# Minibinder substitutions against a DUF1801 domain-containing protein

The target is a DUF1801 domain-containing protein from Alphaproteobacteria.

Target sequence: MEARELIFATAAVTPGVGPLAETLKWGEPAYLTMASRSGSTVRLGRVGDDPRGAVLFNCRTTLVGSFRAHFADALAFAGNRAILLDGSAPLPTSALSLCLRMALTYHRRDGRAGRARPGADAPGS

Starting binder: NPEEALVAEGEAFLRRNAGLRPLTLALRLFREMRRRFPRMSARRFRQLMRNLFVRHFAELDRREARQ

Co-folded model of the target and the binder:
């Protein structure tokens, strides 16, 4: 299974994510939750001169730090923004799909509707 | 045995907290289970946590596919 296919498959089964927009930035695809706005952008590309492909995440989020804490023995990482993919090995589908779920729901509310802020219709994102 | 207890308690935690977004759910599960089972090796603990998450979301995926 290719990384692009896994991104779409994960989005399709993850509640609240909805359709992804796929766009190119300098020839590299980016996947956005434009309709739902539930997630942080996921990109496919490379890191510097590393010959491996990479799944790239917004470095201003807590995503890759958290991925590293949970998946240090299953995934390879670069910096605070990348999961590295070894093209000679099968895609680590289970671990990668979990990371994708976390990214694609990063801005989703945690079931906090009805918390103690009545009348706070748009307190900011 | 402690692994079976961890799995049972982890499954119950995931059911109780299913409304949380996946990152928050993962962070809270990890912290709570580490507190309850502090003597388990870090490697085995991570393997069991990963298996719990995989199973949890595979079940959710199966329900979503049936809709």
């Amino acid at each position: 299974m290719e990384a692009r296919e896994l991104i779409f498959a994960t989005a399709a089964v993850t509640p609240g994510v909805g359709p992804l927009a796929e766009t190119l930035k300098w020839g590299e695809p980016a996947y956005l939750t434009m309709a739902s706005r539930s997630g942080s952008t996921v990109r496919l590309g490379r890191v510097g001169d590393d010959p491996r492909g990479a799944v790239l995440f917004n470095c201003r989020t807590t995503l890759v730090g958290s991925f590293r804490a949970h998946f240090a023995d299953a995934l390879a990482f670069a910096g605070n923004r990348a999961i590295l993919l070894d093209g000679s090995a099968p895609l680590p589908t289970s671990a990668l799909s979990l990371c994708l779920r976390m990214a694609l729901t990063y801005h989703r509310r945690d079931g906090r509707a009805g918390r103690a802020r009545p009348g706070a219709d748009a307190p900011g994102s | 045995n402690p692994e079976e207890a961890l799995v049972a308690e982890g499954e119950a935690f995931l059911r109780r907290n299913a409304g949380l977004r996946p990152l928050t759910l993962a962070l809270r599960l990890f912290r709570e289970m580490r507190r309850r089972f502090p003597r388990m090796s870090a490697r085995r603990f991570r393997q069991l946590m990963r298996n719990l998450f995989v199973r949890h979301f595979a079940e959710l995926d199966r329900r979503e596919a049936r809709q």

All structures and binding effects described here are computed predictions, not experimental measurements.

## R21P and A26S

The first mutant carries R21P in a binder loop and A26S in helix 2, and computed binding stays about level. Arg21 forms a salt bridge with target Asp110 and hydrogen bonds to Asp110 and the Tyr106 backbone, whereas proline keeps only the packing against target Arg108. Ser26 retains the backbone hydrogen bond to target His70 but loses alanine's packing there. Arginine seems dispensable in this pairing, and the starting design remains the running best.

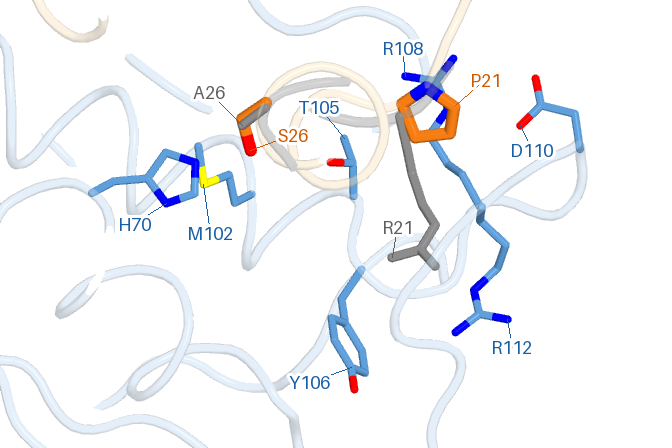
R21P and A26S near target His70, Tyr106, Arg108 and Asp110, with old side chains gray, new ones orange and target residues blue. These views use one predicted model apiece and draw its polar contacts as dashes; the description keeps to bonds found in a majority of the models.

## R21S and L23M

With R21S in the loop and L23M in helix 2, computed binding goes down. Ser21, like proline, touches only target Arg108. Met23 keeps leucine's contacts with target Met102 and Tyr106 and reaches Leu63, but binder Pro22 loses contact with Met102. The longer methionine may unsettle its neighbor, although serine could also be responsible. Neither is kept.

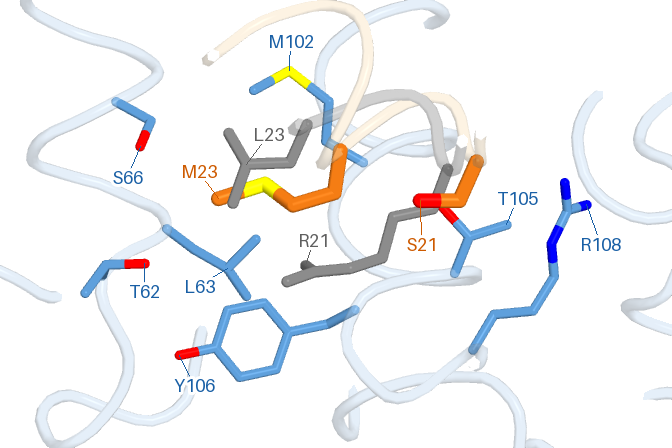
L23M and R21S beside target Leu63, Met102, Tyr106 and Arg108.

## L27F and F53I

Pairing L27F in helix 2 with F53I in helix 3 is expected to hurt badly. In the running best, Leu27 grazes target Ser66 and His70, while Phe53 rests against target His70 and Leu98. The mutant has no reliable binding pose and is dropped. Crowding at 27 or a poorly fitting branched side chain at 53 could be the cause.

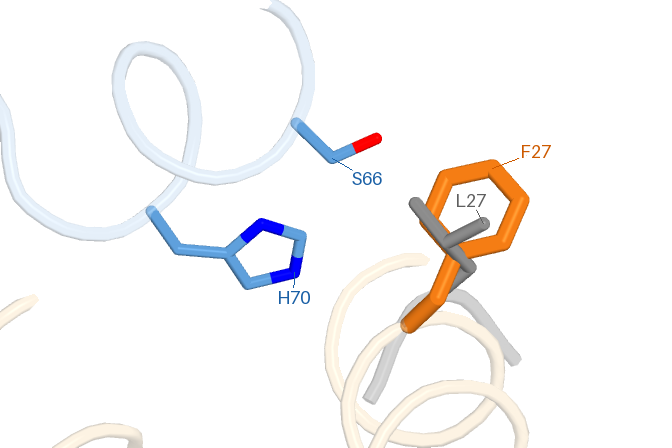
L27F overlaid on the earlier design's pose, with target Ser66 and His70.

## Q47E and V54G

Computed binding goes down sharply with Q47E and V54G, both in helix 3. Gln47 lightly touches target Asp73, and Val54 brushes target Ser94 and Leu98, but the mutant cannot be placed with confidence. Glutamate may repel Asp73, while glycine removes nonpolar surface and tends to destabilize helices. The running best is unchanged.

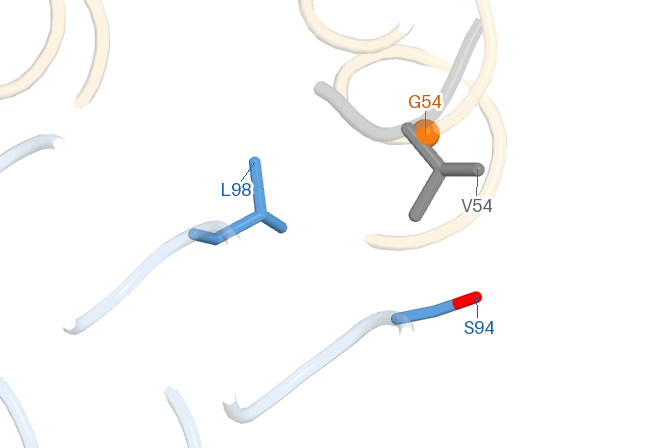
V54G superimposed on the earlier pose, beside target Ser94 and Leu98.

## L52A and V54L

The helix 3 substitutions L52A and V54L are expected to help. Position 52 has no persistent target contact as either residue. Leu54 packs against target Ser94 and Leu98, which valine hardly reaches, while binder Arg50 loses its contact with target Ala74. Leucine's extra reach is a likely explanation, though it is not tested alone. This mutant becomes the running best.

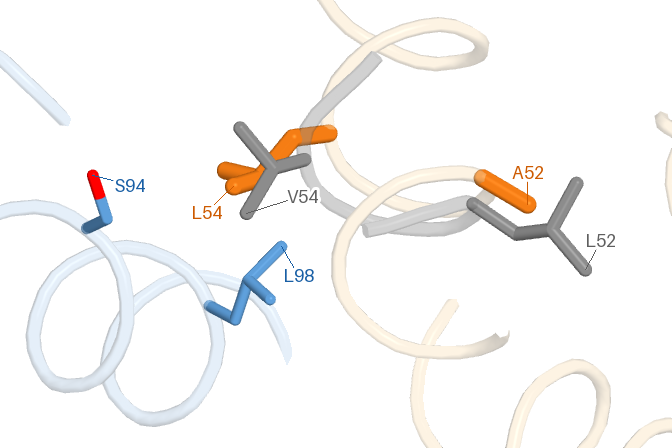
V54L and L52A, shown with target Ser94 and Leu98.

## R50L

On its own, R50L in helix 3 sends computed binding far down. Arg50 lies against target Phe71 and forms a salt bridge with Asp73, and with leucine no credible pose emerges. Leucine can offer nonpolar packing but no positive charge, which suggests that arginine's charge or reach matters here. Arg50 stays.

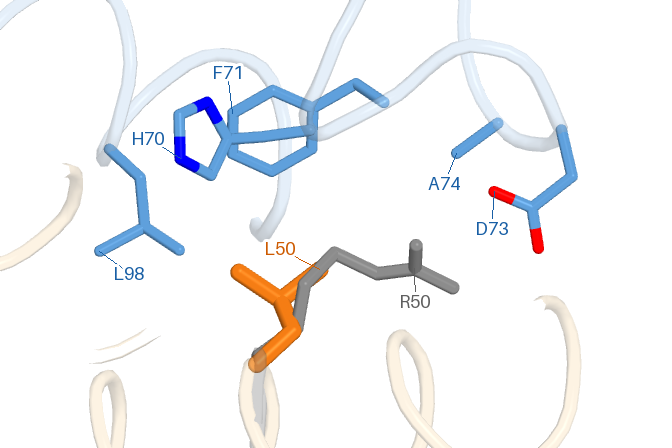
R50L laid onto the earlier pose, near target His70, Phe71 and Asp73.

## L54D

Introducing L54D into helix 3 is expected to hurt severely. Leu54 sits against target Ser94 and Leu98, whereas the aspartate mutant has no dependable placement. Burying a carboxylate beside Leu98 would cost it favorable contact with water, so the result fits a preference for a sizeable nonpolar side chain. Leu54 is retained.

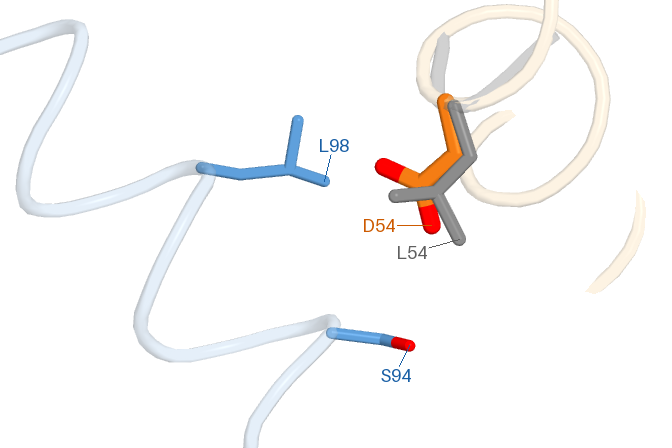
L54D overlaid on the earlier pose, with target Ser94 and Leu98.

## F30L and R50D

When F30L in helix 2 accompanies R50D in helix 3, computed binding goes down steeply. In the running best, Phe30 packs against target His70 and Arg50 pairs with target Asp73. The mutant's pose is too uncertain to assign contacts. Asp50 would probably face a like charge, and losing the ring at 30 may add to the cost. Both substitutions are set aside.

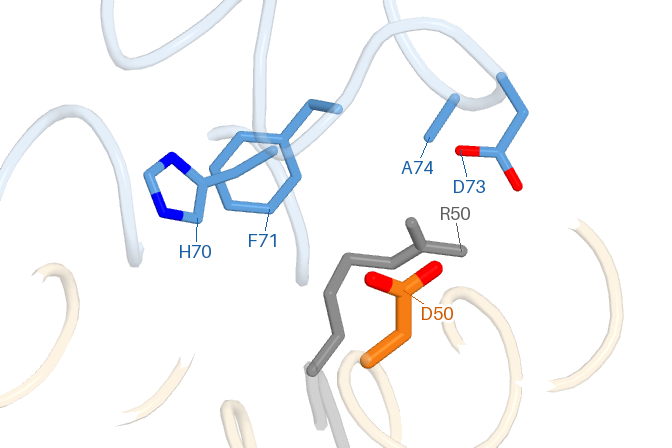
R50D placed on the earlier pose, near target His70, Phe71, Asp73 and Ala74.

## R21E and R50Y

Together, R21E in the loop and R50Y in helix 3 are expected to hurt greatly. The two arginines form salt bridges with target Asp110 and Asp73, respectively, and the mutant lacks a trustworthy pose. Neither replacement can supply a positive charge, and glutamate may repel Asp110. This pair alone cannot show which loss matters more, and it is not carried forward.

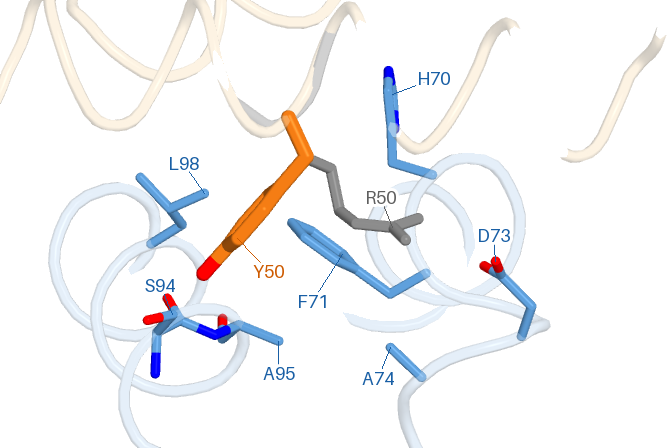
R50Y from the double mutant, laid onto the earlier pose near target Phe71, Asp73 and Leu98.

## R50Y

With R50Y alone, computed binding again goes far down. No convincing pose remains even with binder Arg21 present, so the change at 50 is sufficient for a large predicted loss. An aromatic ring apparently cannot replace arginine's combination of packing against target Phe71 and pairing with Asp73. The running best keeps Arg50.

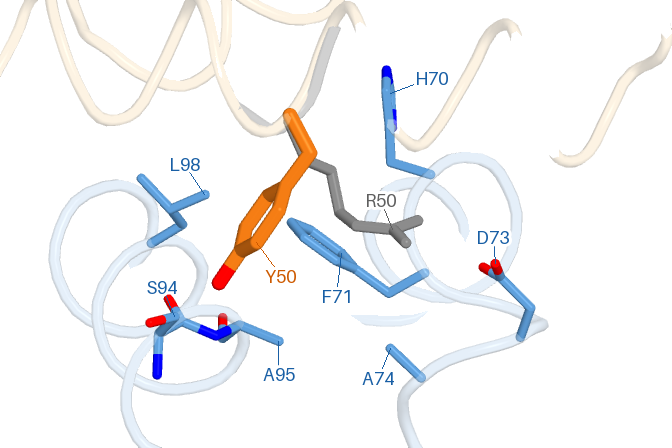
R50Y superimposed on the earlier pose, with target His70, Phe71, Asp73 and Ala74.

## R21W and F30Y

The mutant with R21W in the loop and F30Y in helix 2 shows computed binding going down heavily. Arg21 contacts target Tyr106, Arg108 and Asp110, and Phe30 meets target His70, but the new residues cannot be positioned reliably. Since proline is tolerated at 21 in the first mutant, tryptophan's bulk or tyrosine's added hydroxyl seems a likelier cause than the lost charge. Neither is adopted.

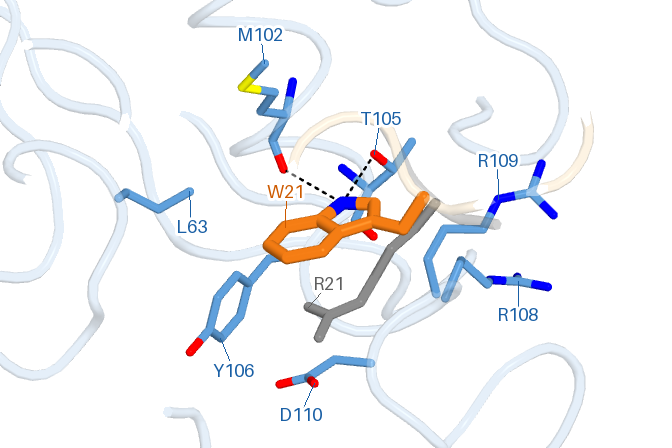
R21W among target Tyr106, Arg108, Arg109 and Asp110.

## R16F and L20M

Combining R16F in helix 1 with L20M in the loop is expected to hurt. Arg16 has no lasting target contact, while Phe16 reaches target Asp121. Met20 keeps leucine's contact with target Asp110, adding packing against Arg112 and a backbone hydrogen bond to Arg108. However, binder Thr24 loses its hydrogen bond and packing with Asp110, and binder Arg21 trades packing against target Tyr106 for a hydrogen bond to the Arg108 backbone. The losses may outweigh the gains, and the pair is dropped.

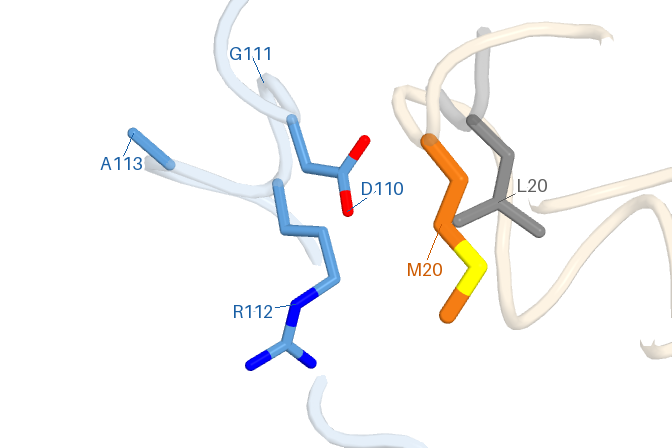
L20M beside target Asp110, Gly111, Arg112 and Ala113.

## L27D

The helix 2 substitution L27D sends computed binding sharply up. Leu27 only packs against target His70, whereas Asp27 hydrogen bonds to both Ser66 and His70. Binder Glu64 also gains a contact with target Pro15. A short carboxylate appears well matched to the serine hydroxyl and histidine ring, both of which can donate hydrogen bonds. L27D joins the running best.

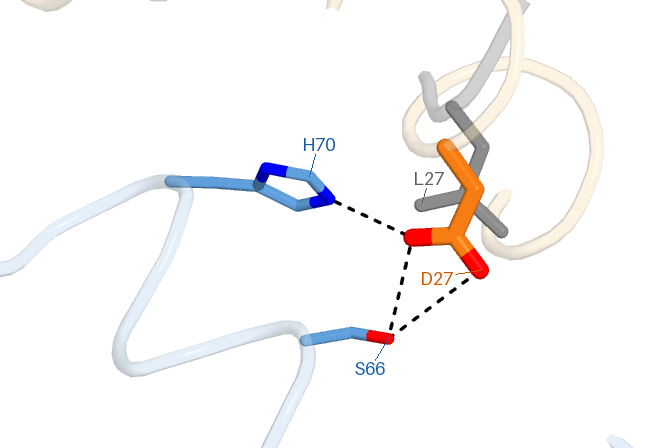
L27D with target Ser66 and His70.

## R16Y and A26L

Computed binding is essentially unchanged by R16Y in helix 1 plus A26L in helix 2. Tyr16, like arginine, only skims target Arg115, and it also brushes Pro123. Leu26 packs against target His70, Phe71 and Met102, a patch that alanine scarcely reaches. Elsewhere, binder Arg50 and Phe53 gain contacts, but binder Phe57 loses its packing against target Leu98. The added contacts bring no clear predicted benefit, so the running best stands.

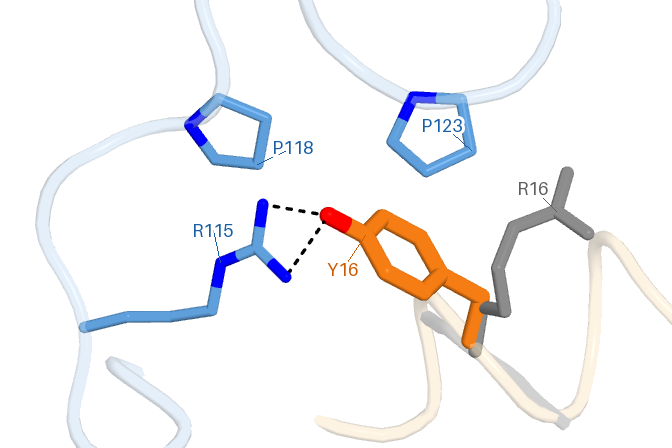
R16Y near target Arg115, Pro118 and Pro123, with the old binder laid onto the new pose.

## F53L and E64A

With F53L and E64A in helix 3, computed binding goes up. Leu53 preserves phenylalanine's packing against target Leu98, while Ala64 only grazes target Pro15, where glutamate makes fuller contact. Binder Arg50 gains a hydrogen bond to the backbone of target His70. Smaller side chains may let the helix settle, but that bond also appears in the preceding mutant, so the contacts do not fully explain the gain. Both substitutions are carried forward.

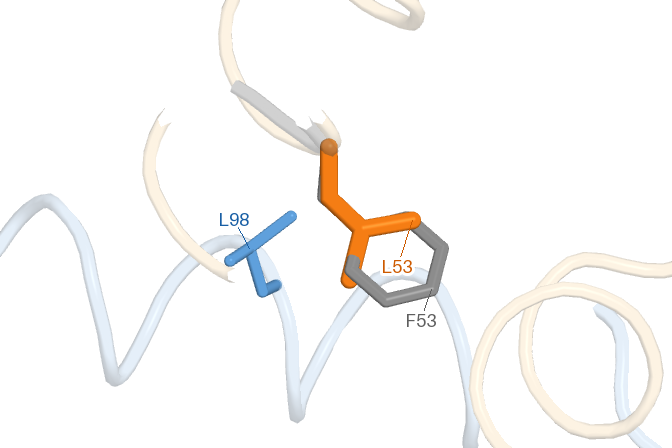
F53L next to target Leu98.

## R43A

R43A, in helix 3, is expected to make little difference. Arginine and alanine both have only marginal contact with target Asp73. Unlike binder Arg50, Arg43 forms no salt bridge there, which may be why its charge is expendable. The running best retains Arg43.

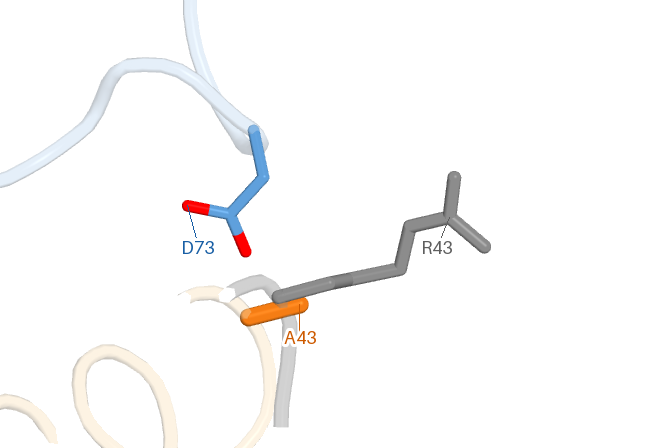
R43A near target Asp73.

## The design with L27D, L52A, F53L, V54L and E64A

The best design overall carries these five substitutions. Its computed binding is far above that of the starting binder, and its interface is predicted with confidence.

Final binder: NPEEALVAEGEAFLRRNAGLRPLTLADRLFREMRRRFPRMSARRFRQLMRNALLRHFAELDRRAARQ

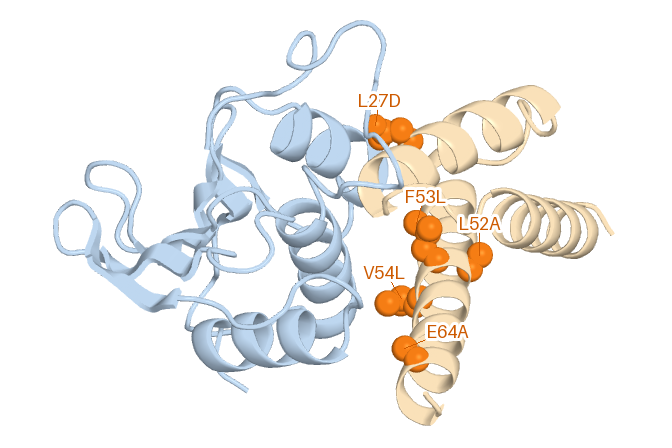
The whole final complex, with the target pale blue, the binder pale orange and side chains that differ from the start as orange spheres.

## What the predictions favor for this target

The clearest preferences lie around target His70. The predictions favor aspartate at binder position 27, hydrogen bonding to target Ser66 and His70, and arginine at 50, engaging the His70 backbone, Phe71 and Asp73. Binder Phe30 and Arg46 also pack against His70.

Target Leu98 appears to want nonpolar partners, supplied by binder Leu53, Leu54 and Phe57, although both leucines arrive in paired substitutions. Binder Pro22 and Leu23 cover target Met102 and its neighbors, and binder Asp61 forms a salt bridge with target Arg101, but none of these three is tested alone. Binder Leu20 and Arg21 add hydrogen bonds to target Arg108 and Tyr106, respectively.

The predictions argue most directly against leucine or tyrosine at 50 and aspartate at 54. Paired substitutions also cast doubt on aspartate at 50, glycine at 54, phenylalanine at 27, isoleucine at 53 and replacements for Phe30. Mutants that add contacts from positions 16 and 20 toward the target's C-terminal stretch show no computed gain. The favored binder places polar and charged side chains along the target's Ser66 to Asp73 segment and nonpolar ones against Leu98 and Met102.